# Fitting a minibinder to an HNH domain-containing protein

The surface this binder covers is a patch of helix and neighboring loops, where a tryptophan, a phenylalanine and leucines lie among polar groups. It belongs to an HNH domain-containing protein from a Caulobacteraceae bacterium.

Target: MSNKQRIVKALREQVWLTWMGKVYEAKCQTRWCKNIISVTNFQCGHNIPESKGGATTLGNLVPICNSCNASMSNTYTFDQWNKLHAPQDFRCCTLQ

Starting binder, 64 residues with two helices: QDYFDVSDFSPEEARWLLENFRGNLEYLLEDADYLSDARERRLNARQIRRFRRRIRALERILAQ

All structures and outcomes here are computed, with each effect judged from a modelled interface rather than measured. Each mutant is made from and compared with the parent, the best design so far. Residues belong to the binder unless marked as the target's.

## Trp16Asn and Phe21Tyr

In helix 1, Trp16 nestles among target residues including Trp19, Asn47 and Phe78 and hydrogen-bonds to target Asp79, while Phe21 touches target Trp19. What happens with asparagine in place of Trp16 and tyrosine in place of Phe21?

Prediction: Binding is predicted to weaken, and the mutant cannot be placed reliably. Asparagine probably cannot fill tryptophan's space, though either mutation could be responsible.

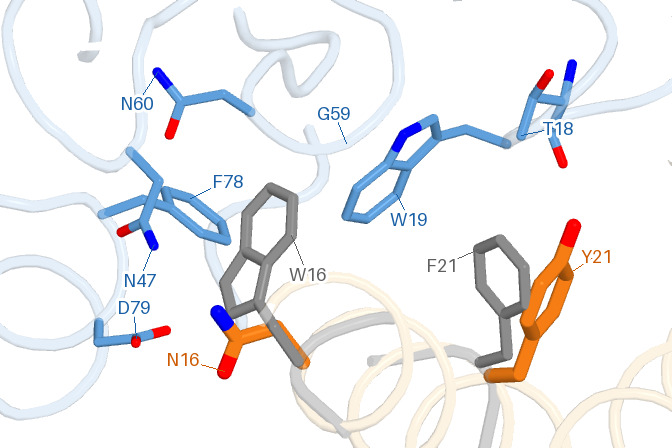
Trp16Asn and Phe21Tyr on the parent's pose near target Trp19 and Phe78, with old side chains gray, new ones orange and target residues blue. The close-ups each come from a single predicted structure, whose polar contacts are dashed; the text goes by what most predictions agree on, which may be fewer bonds.

## Trp16Ala and Gln47Arg

Trp16 contacts the target broadly, whereas Gln47 in helix 2 only grazes target Met20. How does the binder fare with alanine in place of Trp16 and arginine in place of Gln47?

Prediction: Predicted affinity decreases, with no dependable pose. Suspicion again falls on the missing indole ring, although its loss is not isolated.

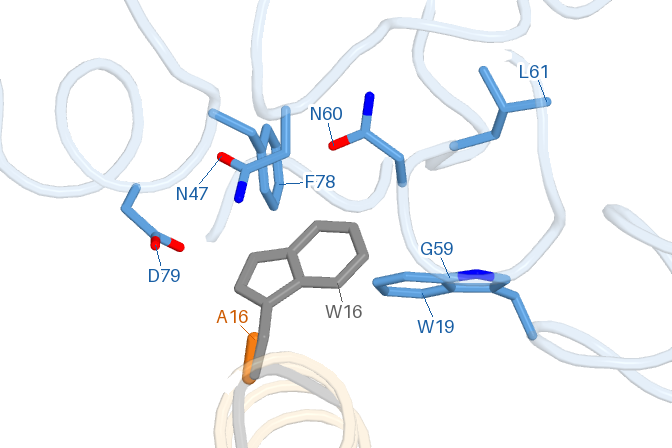
Trp16Ala on the parent's pose, beside target Trp19, Asn47 and Phe78.

## Asn24Asp and Gln47Tyr

Asn24 in helix 1 hydrogen-bonds to target Gln29, and Gln47 lies by target Met20. What follows from aspartate in place of Asn24 and tyrosine in place of Gln47?

Prediction: The pair is predicted to weaken binding. The pose is too uncertain to implicate either the added charge or the added bulk.

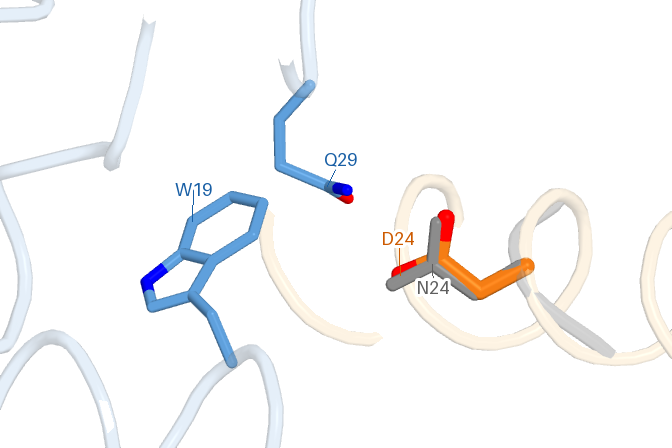
Asn24Asp on the parent's pose, near target Trp19 and Gln29.

## Gln1Tyr, Tyr3Leu and Asn20Trp

In the opening loop, Gln1 brushes target Lys22 and Tyr3 rests on target Leu17; in helix 1, Asn20 meets target Trp19. What about tyrosine in place of Gln1, leucine in place of Tyr3 and tryptophan in place of Asn20?

Prediction: Modelled affinity decreases. Without a trustworthy pose, the cause stays open.

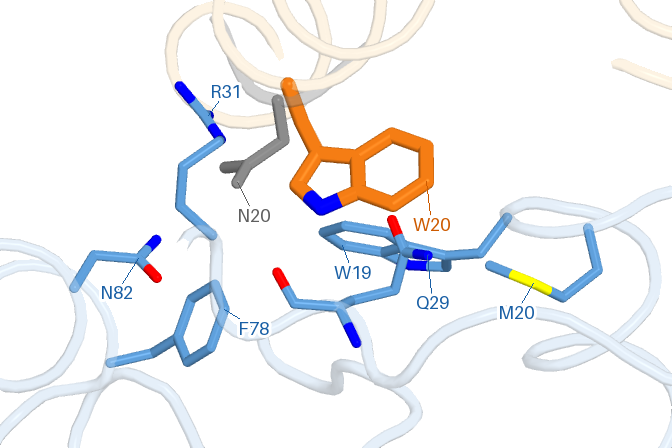
Asn20Trp on the parent's pose, near target Trp19 and Phe78.

## Asn20Gln and Asn24Lys

These asparagines contact target Trp19 and Gln29, respectively. What changes with glutamine in place of Asn20 and lysine in place of Asn24?

Prediction: Predicted affinity increases greatly, and both mutations enter the parent. Gln20 keeps target Trp19, adds target Phe78 and hydrogen-bonds to target Asp79. Lys24 bonds to target Gln29 and the backbone of target Trp19. Longer polar side chains seem to reach more partners, though neither mutation can be credited alone.

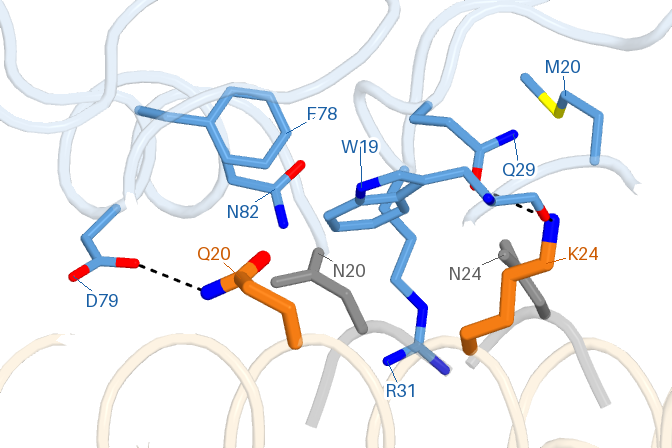
Asn20Gln and Asn24Lys with target Trp19, Gln29, Phe78 and Asp79.

## Tyr34Lys

Tyr34, in helix 1, has no lasting contact with the target. What does lysine in place of Tyr34 do?

Prediction: It is predicted to strengthen binding and is carried forward. Lysine finds no steady partner either, so the contacts do not explain the gain.

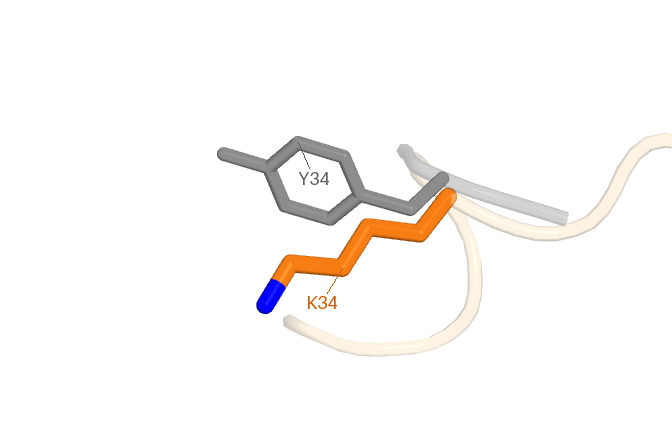
Tyr34Lys, with no target residue close enough to draw.

## Gln20Phe

Gln20 lies against target Trp19 and Phe78 while bonding to target Asp79. How does phenylalanine in place of Gln20 suit these neighbors?

Prediction: Computed affinity decreases sharply, and no reliable pose emerges. A rigid ring may fit poorly here, and it cannot supply the amide's hydrogen bond.

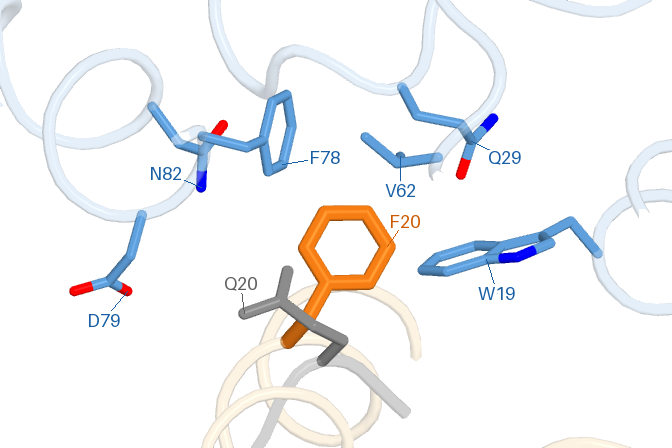
Gln20Phe beside target Trp19, Phe78 and Asp79.

## Phe4Leu

Phe4, in the opening loop, leans on target Thr18. What is the effect of leucine in place of Phe4?

Prediction: Binding is predicted to weaken greatly. Leucine still touches target Thr18, but contacts rearrange elsewhere, with Phe9 leaving target Gly59. The broad aromatic ring may seat the loop better.

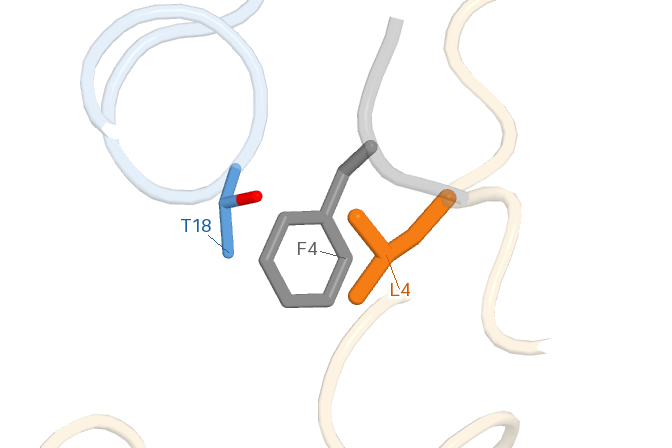
Phe4Leu by target Thr18, with the parent laid onto the mutant's pose.

## Glu30Tyr and Gln47Tyr

Glu30 in helix 1 lacks a steady target partner, while Gln47 now hydrogen-bonds to the backbone of target Met20. What comes of tyrosine in place of each?

Prediction: Predicted affinity decreases steeply. Tyr47 keeps the bond and Tyr30 stays unengaged, but Arg50 loses its bond to the target's backbone. Bulk at 47 might disturb that neighbor, though the mutations are not separated.

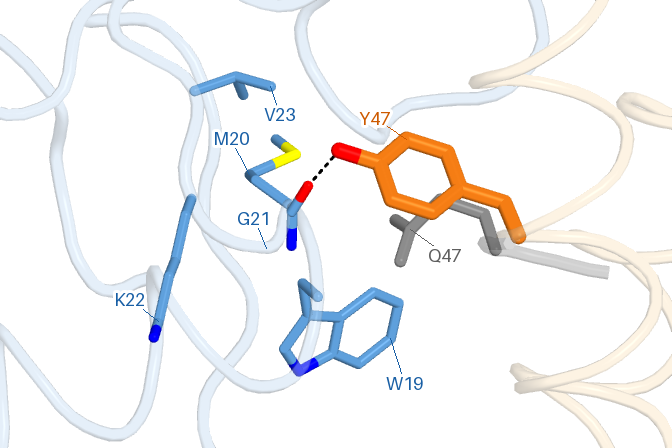
Gln47Tyr near target Met20, Gly21 and Val23.

## Glu40Met and Arg50Leu

In helix 2, Glu40 has no stable target contact, and Arg50 hydrogen-bonds to the backbone of target Leu17. What results from methionine in place of Glu40 and leucine in place of Arg50?

Prediction: Much weaker binding is expected. Neither new residue holds the target steadily, so in this mutant the lost hydrogen bond appears to go uncompensated.

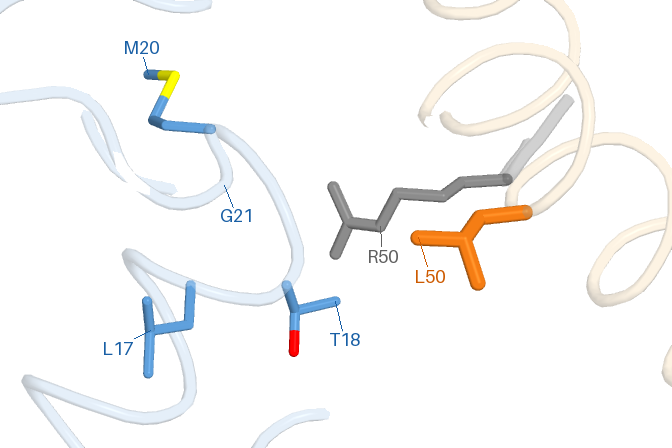
Arg50Leu near target Leu17 and Met20.

## Phe4Leu, Glu13Gly and Asp31Asn

Phe4 touches target Thr18. In helix 1, Glu13 hydrogen-bonds to target Thr57 and covers target Gly59, while Asp31 has no steady partner. What happens with leucine in place of Phe4, glycine in place of Glu13 and asparagine in place of Asp31?

Prediction: Together they are predicted to weaken binding greatly. Leu4 and Gly13 only skim the target, and Asn31 adds no contact. Leu4 is costly alone, and glycine may also loosen the helix.

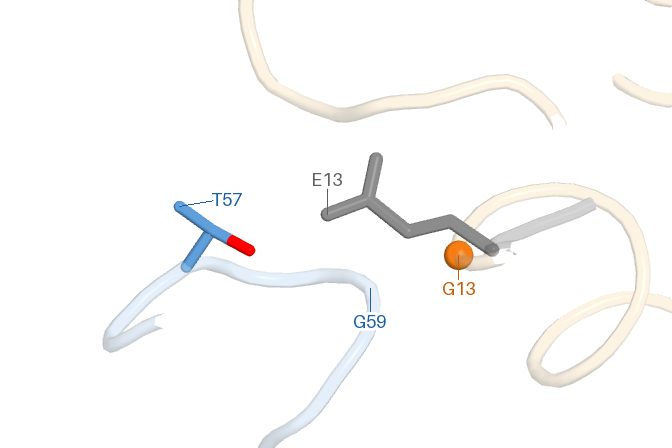
Glu13Gly beside target Thr57 and Gly59.

## Asp8Arg and Glu13Gly

Loop residue Asp8 makes no regular target contact, while Glu13 meets target Thr57 and Gly59. How about arginine in place of Asp8 and glycine in place of Glu13?

Prediction: Modelled affinity decreases sharply. Arg8 finds no steady partner, and Gly13 loses the bond to target Thr57, making glycine the likelier cause.

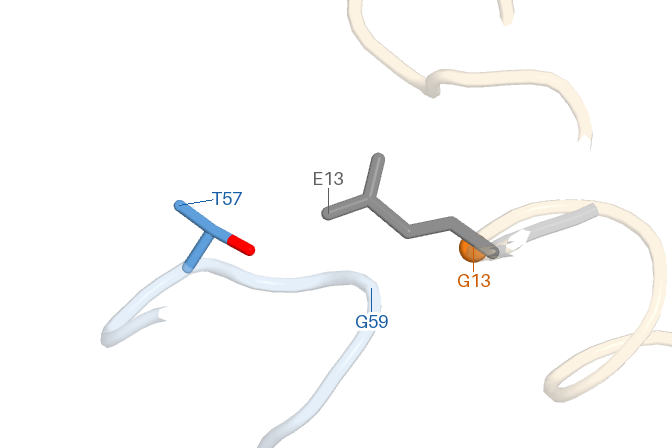
Glu13Gly with target Thr57 and Gly59.

## Phe4Asp

Phe4 offers target Thr18 a nonpolar face. What does aspartate in place of Phe4 bring?

Prediction: Predicted affinity suffers a large decrease. The contact disappears, the binder shifts and Glu13 loses target Thr57. A short, charged side chain probably cannot reproduce the ring's packing.

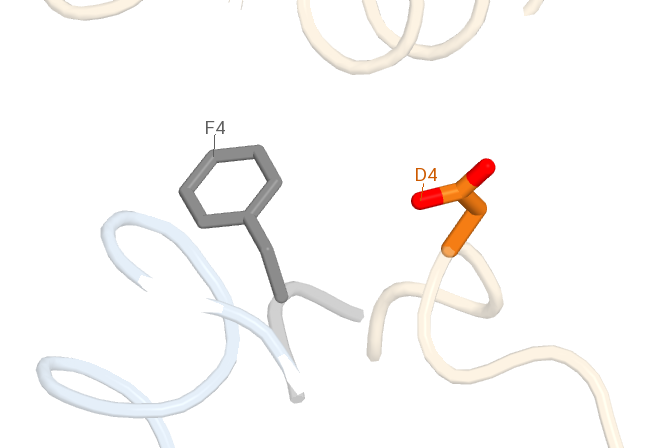
Phe4Asp, with the parent laid onto the mutant's pose and no target residue near enough to draw.

## Phe4Leu and Ala57Thr

Phe4 sits on target Thr18, whereas Ala57 in helix 2 has no lasting target contact. What follows from leucine in place of Phe4 with threonine in place of Ala57?

Prediction: This mutant is predicted to bind far more weakly. Leu4 retains target Thr18 and the new threonine gains nothing, echoing the result for leucine alone.

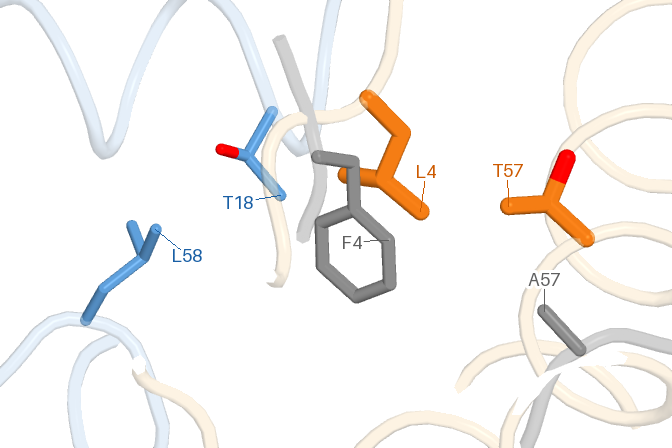
Phe4Leu and Ala57Thr with target Thr18 and Leu58.

## Leu17Tyr and Glu26Arg

In helix 1, the binder's Leu17 presses against target Gly59, and Glu26 grazes target Arg31. What changes with tyrosine in place of Leu17 and arginine in place of Glu26?

Prediction: Computed affinity decreases greatly, and the pose is uncertain. Crowding by tyrosine and repulsion between arginines are both possible causes.

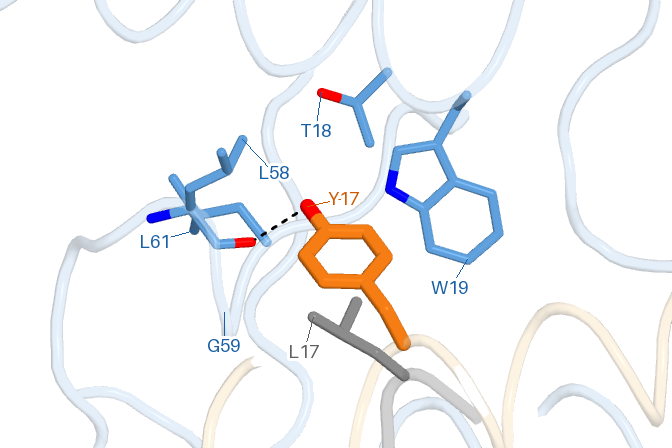
Leu17Tyr near target Trp19, Leu58 and Gly59.

## Asp8Arg, Asn44Asp and Arg50Leu

Asp8 and helix 2's Asn44 lack steady target partners, while Arg50 bonds to the backbone of target Leu17. What results from arginine in place of Asp8, aspartate in place of Asn44 and leucine in place of Arg50?

Prediction: The trio is predicted to strengthen binding and joins the parent. In a shifted pose, Arg8 hydrogen-bonds to target Gln14 and touches target Leu58, Asp44 forms a salt bridge with target Lys27, and Leu50 meets target Met20. Arg8 and Leu50 each appear in an earlier losing mutant, so their value may depend on this pose, perhaps favored by Asp44.

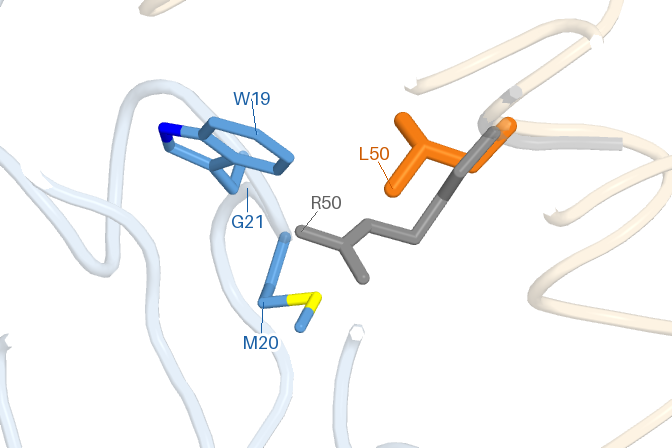
Arg50Leu near target Trp19, Met20 and Gly21, with the parent laid onto the mutant's pose.

## Ala14Met and Phe51Ile

Ala14 in helix 1 has no consistent target contact, while Phe51 in helix 2 rests on target Gln29. What happens with methionine in place of Ala14 and isoleucine in place of Phe51?

Prediction: Predicted affinity increases, and both mutations are kept. Neither new residue steadily touches the target, but Asp44 gains packing against target Lys27, and Gln47 against target Ala26. Helix 2 may settle more closely, though the responsible mutation is unknown.

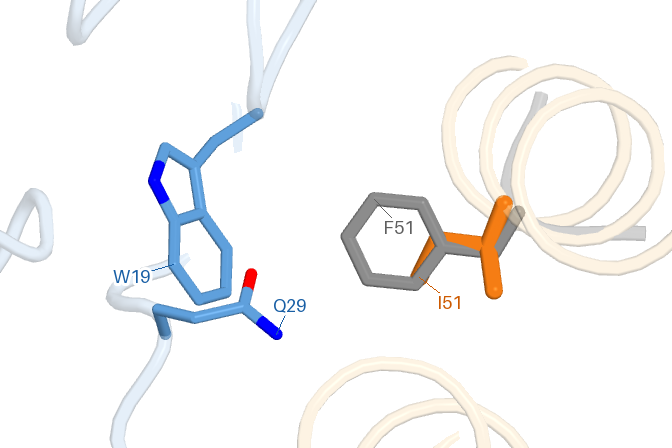
Phe51Ile near target Trp19 and Gln29.

## What this target wants from a binder

This last mutant is the best overall, with far stronger predicted binding than the start. Its new residues are Arg8, Met14, Gln20, Lys24, Lys34, Asp44, Leu50 and Ile51.

Final binder: QDYFDVSRFSPEEMRWLLEQFRGKLEYLLEDADKLSDARERRLDARQIRLIRRRIRALERILAQ

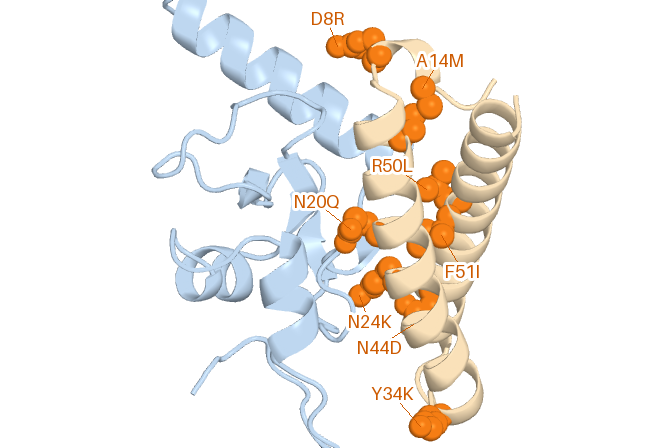
The final complex, with the target pale blue, the binder pale orange and side chains that differ from the start as orange spheres.

The predictions favor a nonpolar, largely aromatic center: Phe4 and Phe9 on target Thr18, and Trp16, Leu17 and Phe21 around target Trp19. Beside it they favor long polar side chains, with Glu13 over target Gly59, Gln20 bonding to target Arg31 and Asp79, and Lys24 bonding to the backbone of the target's Cys28 to Cys33 loop.

Farther out, the preferred model pairs Arg8 with target Gln14, acidic Glu40 and Asp44 with target Lys27, and Leu50 with target Met20, although leucine pays off only in combination.

The clearest things to avoid are leucine or aspartate at position 4 and phenylalanine at 20. Small residues at 16, glycine at 13 and tyrosine at 47 also look unfavorable, but that evidence comes only from combined mutations.